Q: Which surface of the target does this binder cover? The target is plasmid replication protein RepB from Gammaproteobacteria, possibly a single domain of it, and the design is a 93-residue minibinder.

Target: MRLDQLRLLFEAGNLMAAEIVAAPLEPGPAPRWSCQFRRRNGATVTLDLNRKRQGMEVVRIFNSLDAAFSACQAVGFKTVNVYGD

Starting binder: SVGEDDVDYNDPSVKYLKRLMKKYPRAIKKLMKKHGLSEKELKFIFYVMMNPDLPLDSKEQKKAGDDLLKLMIALVDADFAGDQKKLDQLENN

Here is the predicted structure of the unmutated complex.
């Protein structure tokens, strides 16, 4: 979902939790991070880019935990759970 | 696939839209007129956009949904900031 959609879900009381999840460790780049949110109905949704690529949703990846946390704060969360590999 | 009859009008997202339509009726009605939408069609578009596993098939519906999201965020931000000038602009042009 886009950030503006997630913000409206938060304002509506539909988001219960925010989670920051690390990508798998690989030789080369530093660990990267994604954001996901638990809906009131139990489903999990990711923060995606504002634009689809080839008709598909593209998960927004952050190069730092601080940037990922800032995105969760922009949705409305003051606390998040962080999961490494 | 989802039709208008599949919308849960008790869904918190639909209830939230109803509250904004009551609070800012001029801004929402202007958007509805711009896109040729009934209240039922607007609620359907918003419901589908807030449920990402549900597709919007129409380019026109996607555009209307994007405009609705922008308007709703602008209203919420202006209301939170106490920016009556911006609220009046959104409601009256």
């Amino acid at each position: 979902m886009r950030l503006d959609q997630l913000r409206l879900l938060f304002e509506a009381g539909n988001l219960m939790a925010a989670e920051i999840v690390a990508a798998p460790l690989e030789p080369g780049p530093a660990p990267r991070w994604s954001c996901q949110f638990r809906r009131r109905n139990g489903a999990t949704v990711t923060l995606d880019l504002n634009r689809k690529r080839q008709g598909m949703e593209v998960v927004r990846i952050f190069n730092s935990l601080d940037a990922a946390f800032s995105a969760c704060q922009a949705v409305g969360f003051k606390t998040v759970n962080v999961y490494g590999d | 696939s989802v039709g208008e009859d599949d919308v849960d009008y008790n869904d918190p997202s639909v209830k939230y839209l109803k509250r904004l339509m009551k609070k800012y009726p001029r801004a929402i009605k202007k958007l509805m007129k711009k896109h040729g939408l009934s209240e039922k069609e607007l609620k359907f578009i918003f419901y589908v956009m807030m449920n990402p596993d549900l597709p919007l098939d129409s380019k026109e519906q996607k555009k209307a949904g994007d405009d609705l999201l922008k308007l709703m965020i602008a209203l919420v931000d202006a209301d939170f900031a106490g920016d009556q000038k911006k609220l009046d602009q959104l409601e009256n042009n």

A: It covers the helix near the target's N terminus, which mixes hydrophobic and charged side chains, along with nearby loop and strand residues. All structures and outcomes here are computed by a model rather than measured, so real binding may differ. Each variant is compared with the parent, the best design so far.

Q: What does the binder mutation L69V do?

A: L69, in binder helix 4, rests against target Q5 and L8. With valine, predicted affinity increases greatly, and this variant becomes the parent. V69 keeps the contact with target L8 and touches D4 in place of Q5. The shorter side chain probably lets the helices fit together better.

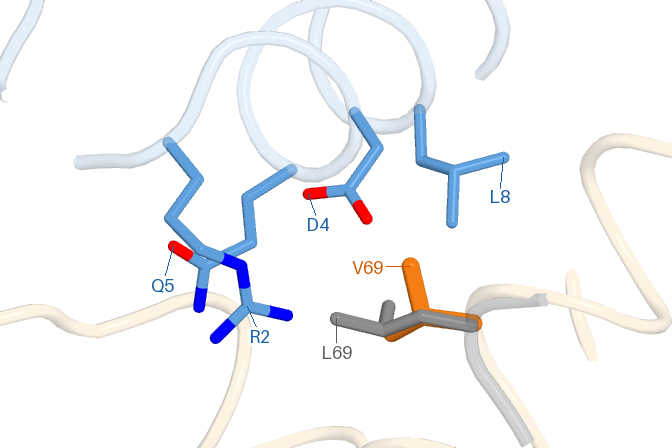
L69V near target R2, D4, Q5 and L8, with the old side chain gray, the new one orange and target residues blue. These views use one predicted model apiece and draw its polar contacts as dashes; a bond that most other predictions lack is treated as absent in the text.

Q: And Y16F, in binder helix 1?

A: Y16 lies against target E11 and A12. Computed binding is essentially unchanged, so the parent keeps tyrosine. Phenylalanine touches the same residues, suggesting that the hydroxyl contributes little.

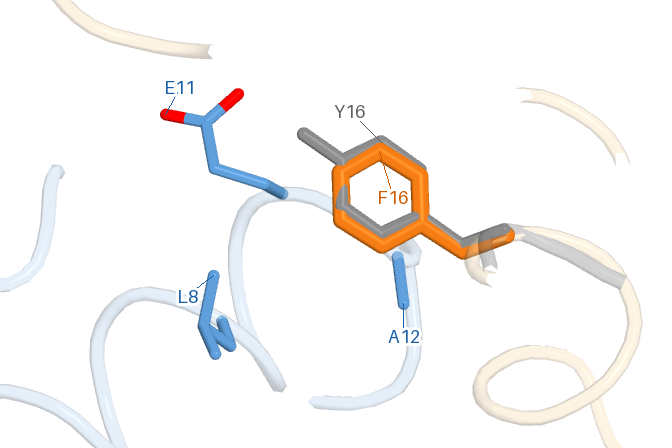
Y16F beside target L8, E11 and A12.

Q: How does M72V fare?

A: M72, in binder helix 4, contacts target L8. The variant is far inferior by the score and is set aside. The model cannot place it reliably on the target. Valine may be too short to reach that leucine, and its branching also suits a helix less well.

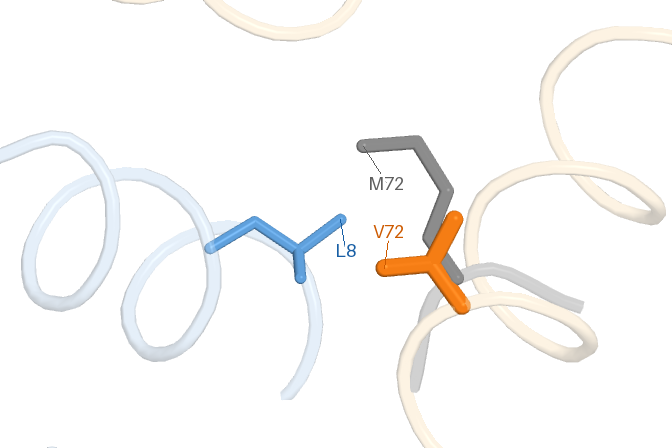
M72V beside target L8.

Q: What about P12W?

A: P12 sits in binder helix 1, against target N14. The mutation is predicted to destabilize the complex severely, so proline stays. No dependable bound arrangement emerges, which leaves the cause uncertain, but tryptophan may be too bulky beside this target loop.

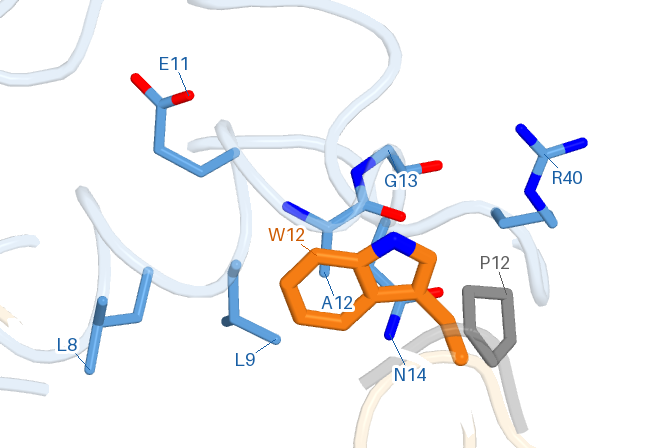
P12W overlaid on the parent's pose, near target A12, G13, N14 and R40.

Q: What happens with Y16A?

A: This removes the binder ring that covers target E11 and A12. Computed binding goes down sharply, and the mutation is dropped. Alanine only grazes target A12. Since phenylalanine serves as well as tyrosine, the ring's broad surface seems to be what matters.

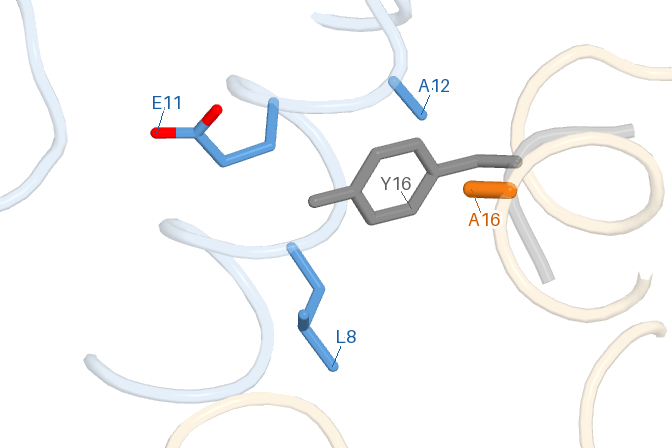
Y16A with target L8, E11 and A12.

Q: And D77L, in binder helix 4?

A: D77 forms a salt bridge with target R7. The variant is predicted to bind far more weakly, so aspartate remains. The model finds no trustworthy placement for it. The missing charge pair need not be the whole cause, as a greasy side chain may itself be unsuitable at this polar spot.

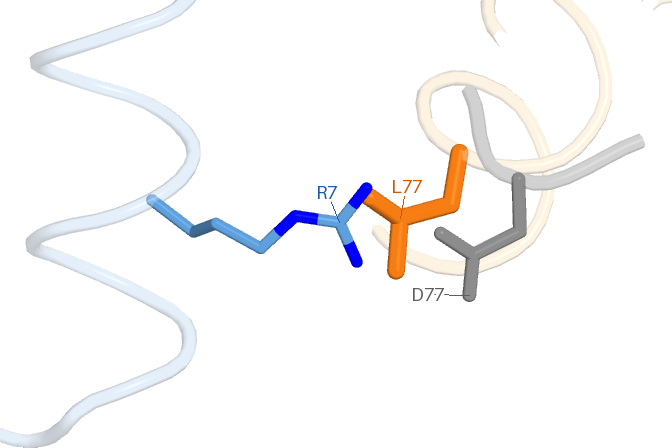
D77L overlaid on the parent's pose, beside target R7.

Q: What does F80R change?

A: F80, further along binder helix 4, makes no consistent contact with the target. Predicted affinity increases, and F80R joins L69V in the parent. The arginine forms a salt bridge with target E11, which apparently outweighs any repulsion from the nearby positive charge of target R7.

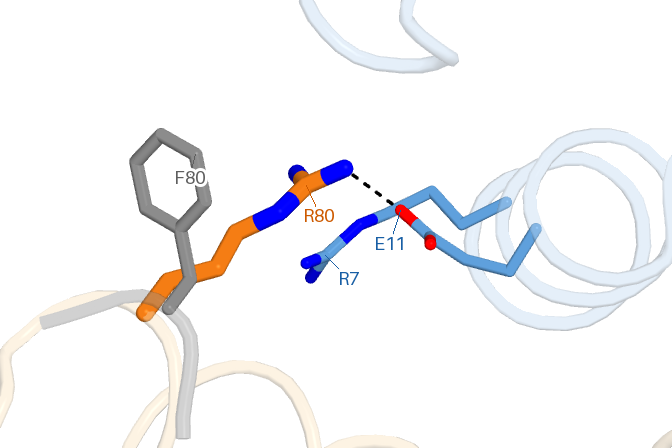
F80R near target R7 and E11.

Q: How about V76Y?

A: V76, one turn earlier in that binder helix, leans on target E11. Tyrosine is predicted to destabilize the complex greatly and is not kept. It still touches target E11 and adds a hydrogen bond to it, but binder R80 loses its salt bridge there. The large ring probably displaces a more valuable interaction than it supplies.

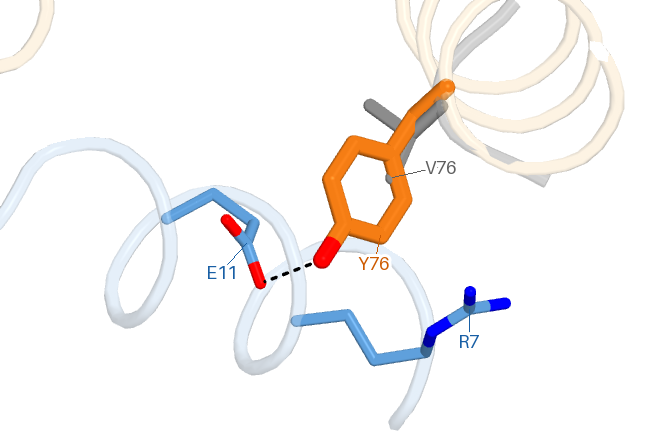
V76Y near target R7 and E11.

Q: What comes of M49E, in binder helix 3?

A: M49 makes a backbone hydrogen bond with target Q5. The variant is about level by the score, so the parent stands. Glutamate keeps that bond, adds another to target Q5 and pairs with target R2. Elsewhere, binder M50 gains contact with target L8, while binder P52 leaves target V45. The new polar bonds may only repay the cost of stripping water from the charges.

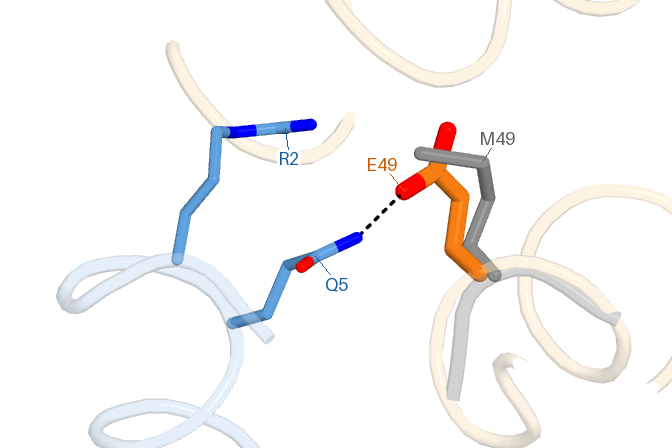
M49E beside target R2 and Q5.

Q: And F46N?

A: F46, also in binder helix 3, presses on target L8. Computed binding goes down, and phenylalanine is retained. Asparagine has no lasting contact with the target. Binder M50 shifts from target Q5 toward L8, and binder V69 picks up target Q5, but these adjustments seem not to replace the ring's hydrophobic cover.

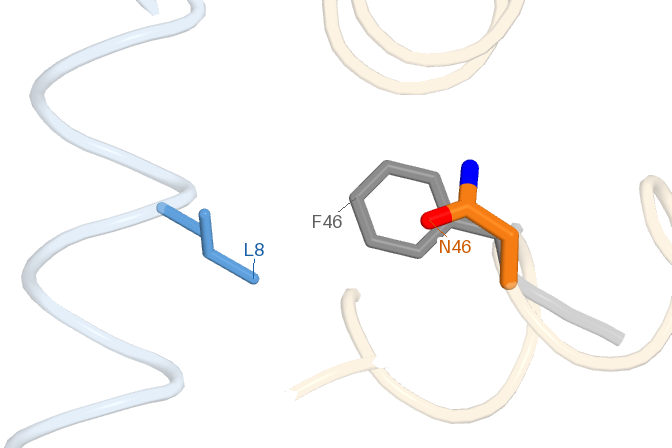
F46N beside target L8.

Q: How does Y16F behave now that the parent carries F80R?

A: Binder Y16 still rests on target E11 and A12. Predicted affinity again holds steady, and tyrosine stays. Phenylalanine preserves those contacts, so the hydroxyl looks dispensable in this background too.

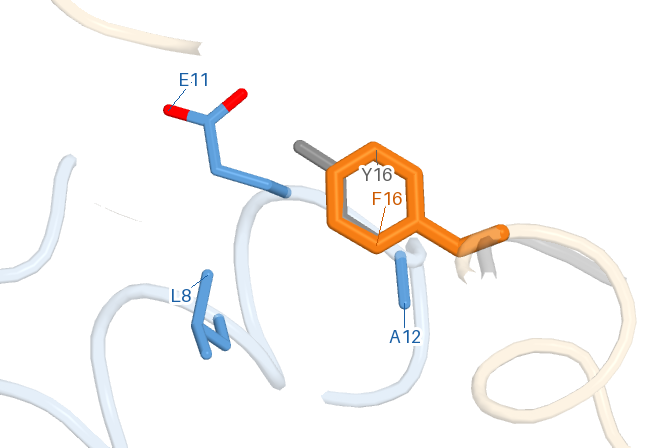
Y16F with target L8, E11 and A12.

Q: What does P55E do?

A: P55 lies in a binder loop and has no regular partner on the target. The variant is predicted to bind more tightly and becomes the parent. E55 forms a salt bridge with target K52, and binder M50 gains contact with target L8. The charge pair is the likely reason, though removing proline may also let the loop adjust.

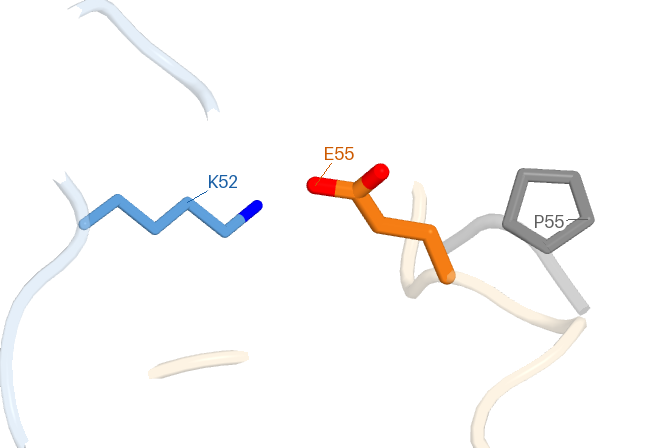
P55E beside target K52.

Q: What about F46I?

A: This replaces the binder ring on target L8 with a branched hydrophobic side chain. Predicted affinity decreases steeply, leaving the parent as it is. Isoleucine fails to hold a target contact. Binder P12 now touches target A12, but hydrogen bonds vanish from binder D11 and S13 to target N14, and from binder N51 to target R39. Taken with F46N, this suggests that the position needs phenylalanine's reach and shape, beyond simple hydrophobicity.

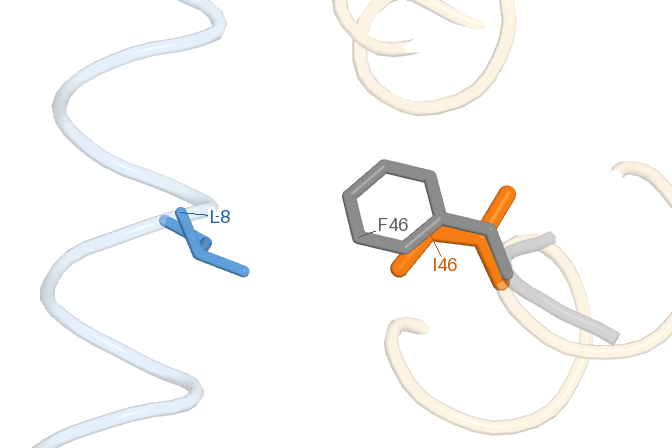
F46I beside target L8.

Q: And V69W?

A: Binder V69 sits against target D4 and L8. Tryptophan is far inferior by the score, so valine is kept. The model gives no reliable complex to inspect. With valine also ahead of leucine, the simplest reading is that there is little room here.

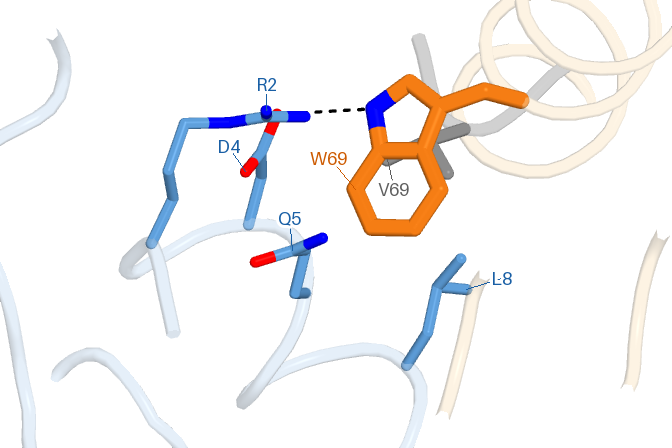
V69W near target R2, D4, Q5 and L8.

Q: How does I73F turn out?

A: I73, in binder helix 4, touches target D4, R7 and L8. Computed binding hardly moves, and isoleucine remains. The ring contacts target L3, D4 and R7, binder V69 gains target Q5, and binder D77 loses its salt bridge with target R7. Gains and losses may cancel, which also suggests that losing this bridge does not alone explain D77L.

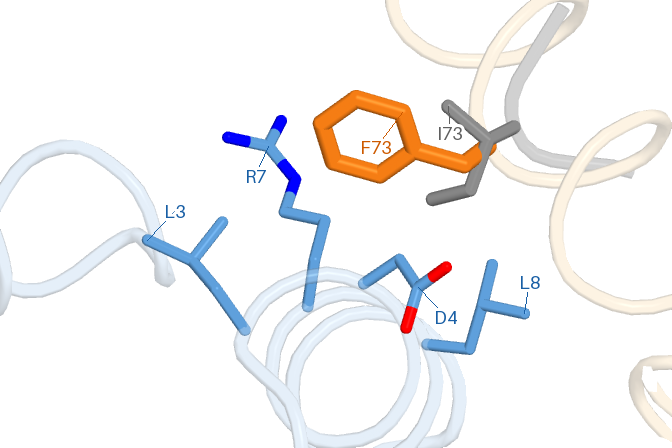
I73F among target L3, D4, R7 and L8.

Q: What happens with M50H?

A: M50, in binder helix 3, nestles against target Q5, L8 and L9. The variant is predicted to bind more weakly and is not carried forward. Histidine retains target Q5 and L9 and makes a backbone hydrogen bond with R39, but gives up L8. Binder D11 and N51 lose their hydrogen bonds to target N14 and R39, respectively, and binder P52 leaves target M1. Flexible methionine probably fits these leucines better than a rigid, polar ring.

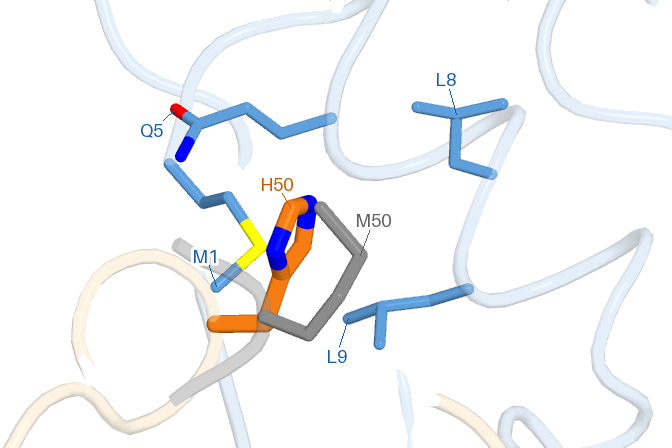
M50H among target M1, Q5, L8 and L9.

Q: Which design is best overall?

A: The one carrying L69V/F80R/P55E. It is far superior to the start by the score, and its interface is modelled with confidence.

Its sequence: SVGEDDVDYNDPSVKYLKRLMKKYPRAIKKLMKKHGLSEKELKFIFYVMMNPDLELDSKEQKKAGDDLVKLMIALVDADRAGDQKKLDQLENN

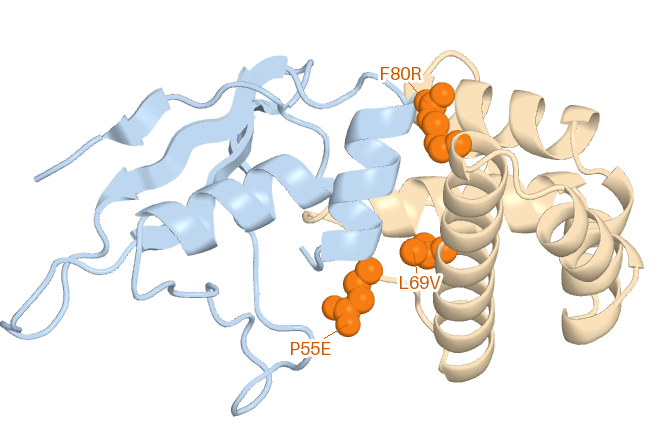
The whole final complex, with the target pale blue, the binder pale orange and the L69V/F80R/P55E side chains as orange spheres.

Q: So what does this target want from a binder?

A: The predictions favor a closely fitted hydrophobic patch around target L8. On the binder, that means an aromatic ring at 46, methionines at 50 and 72, and a compact valine at 69, while 73 accepts isoleucine or phenylalanine. Binder position 16 needs a ring over target E11 and A12, with or without a hydroxyl.

Around that patch, the predictions favor complementary charges: binder R80 for target E11, binder E55 for target K52, and binder D77 near target R7. Extra polar bonds do not always help, as M49E shows. They disfavor bulky rings at binder positions 12, 69 and 76, smaller side chains that give up the packing at 16, 46 or 72, histidine at 50 and leucine at 77.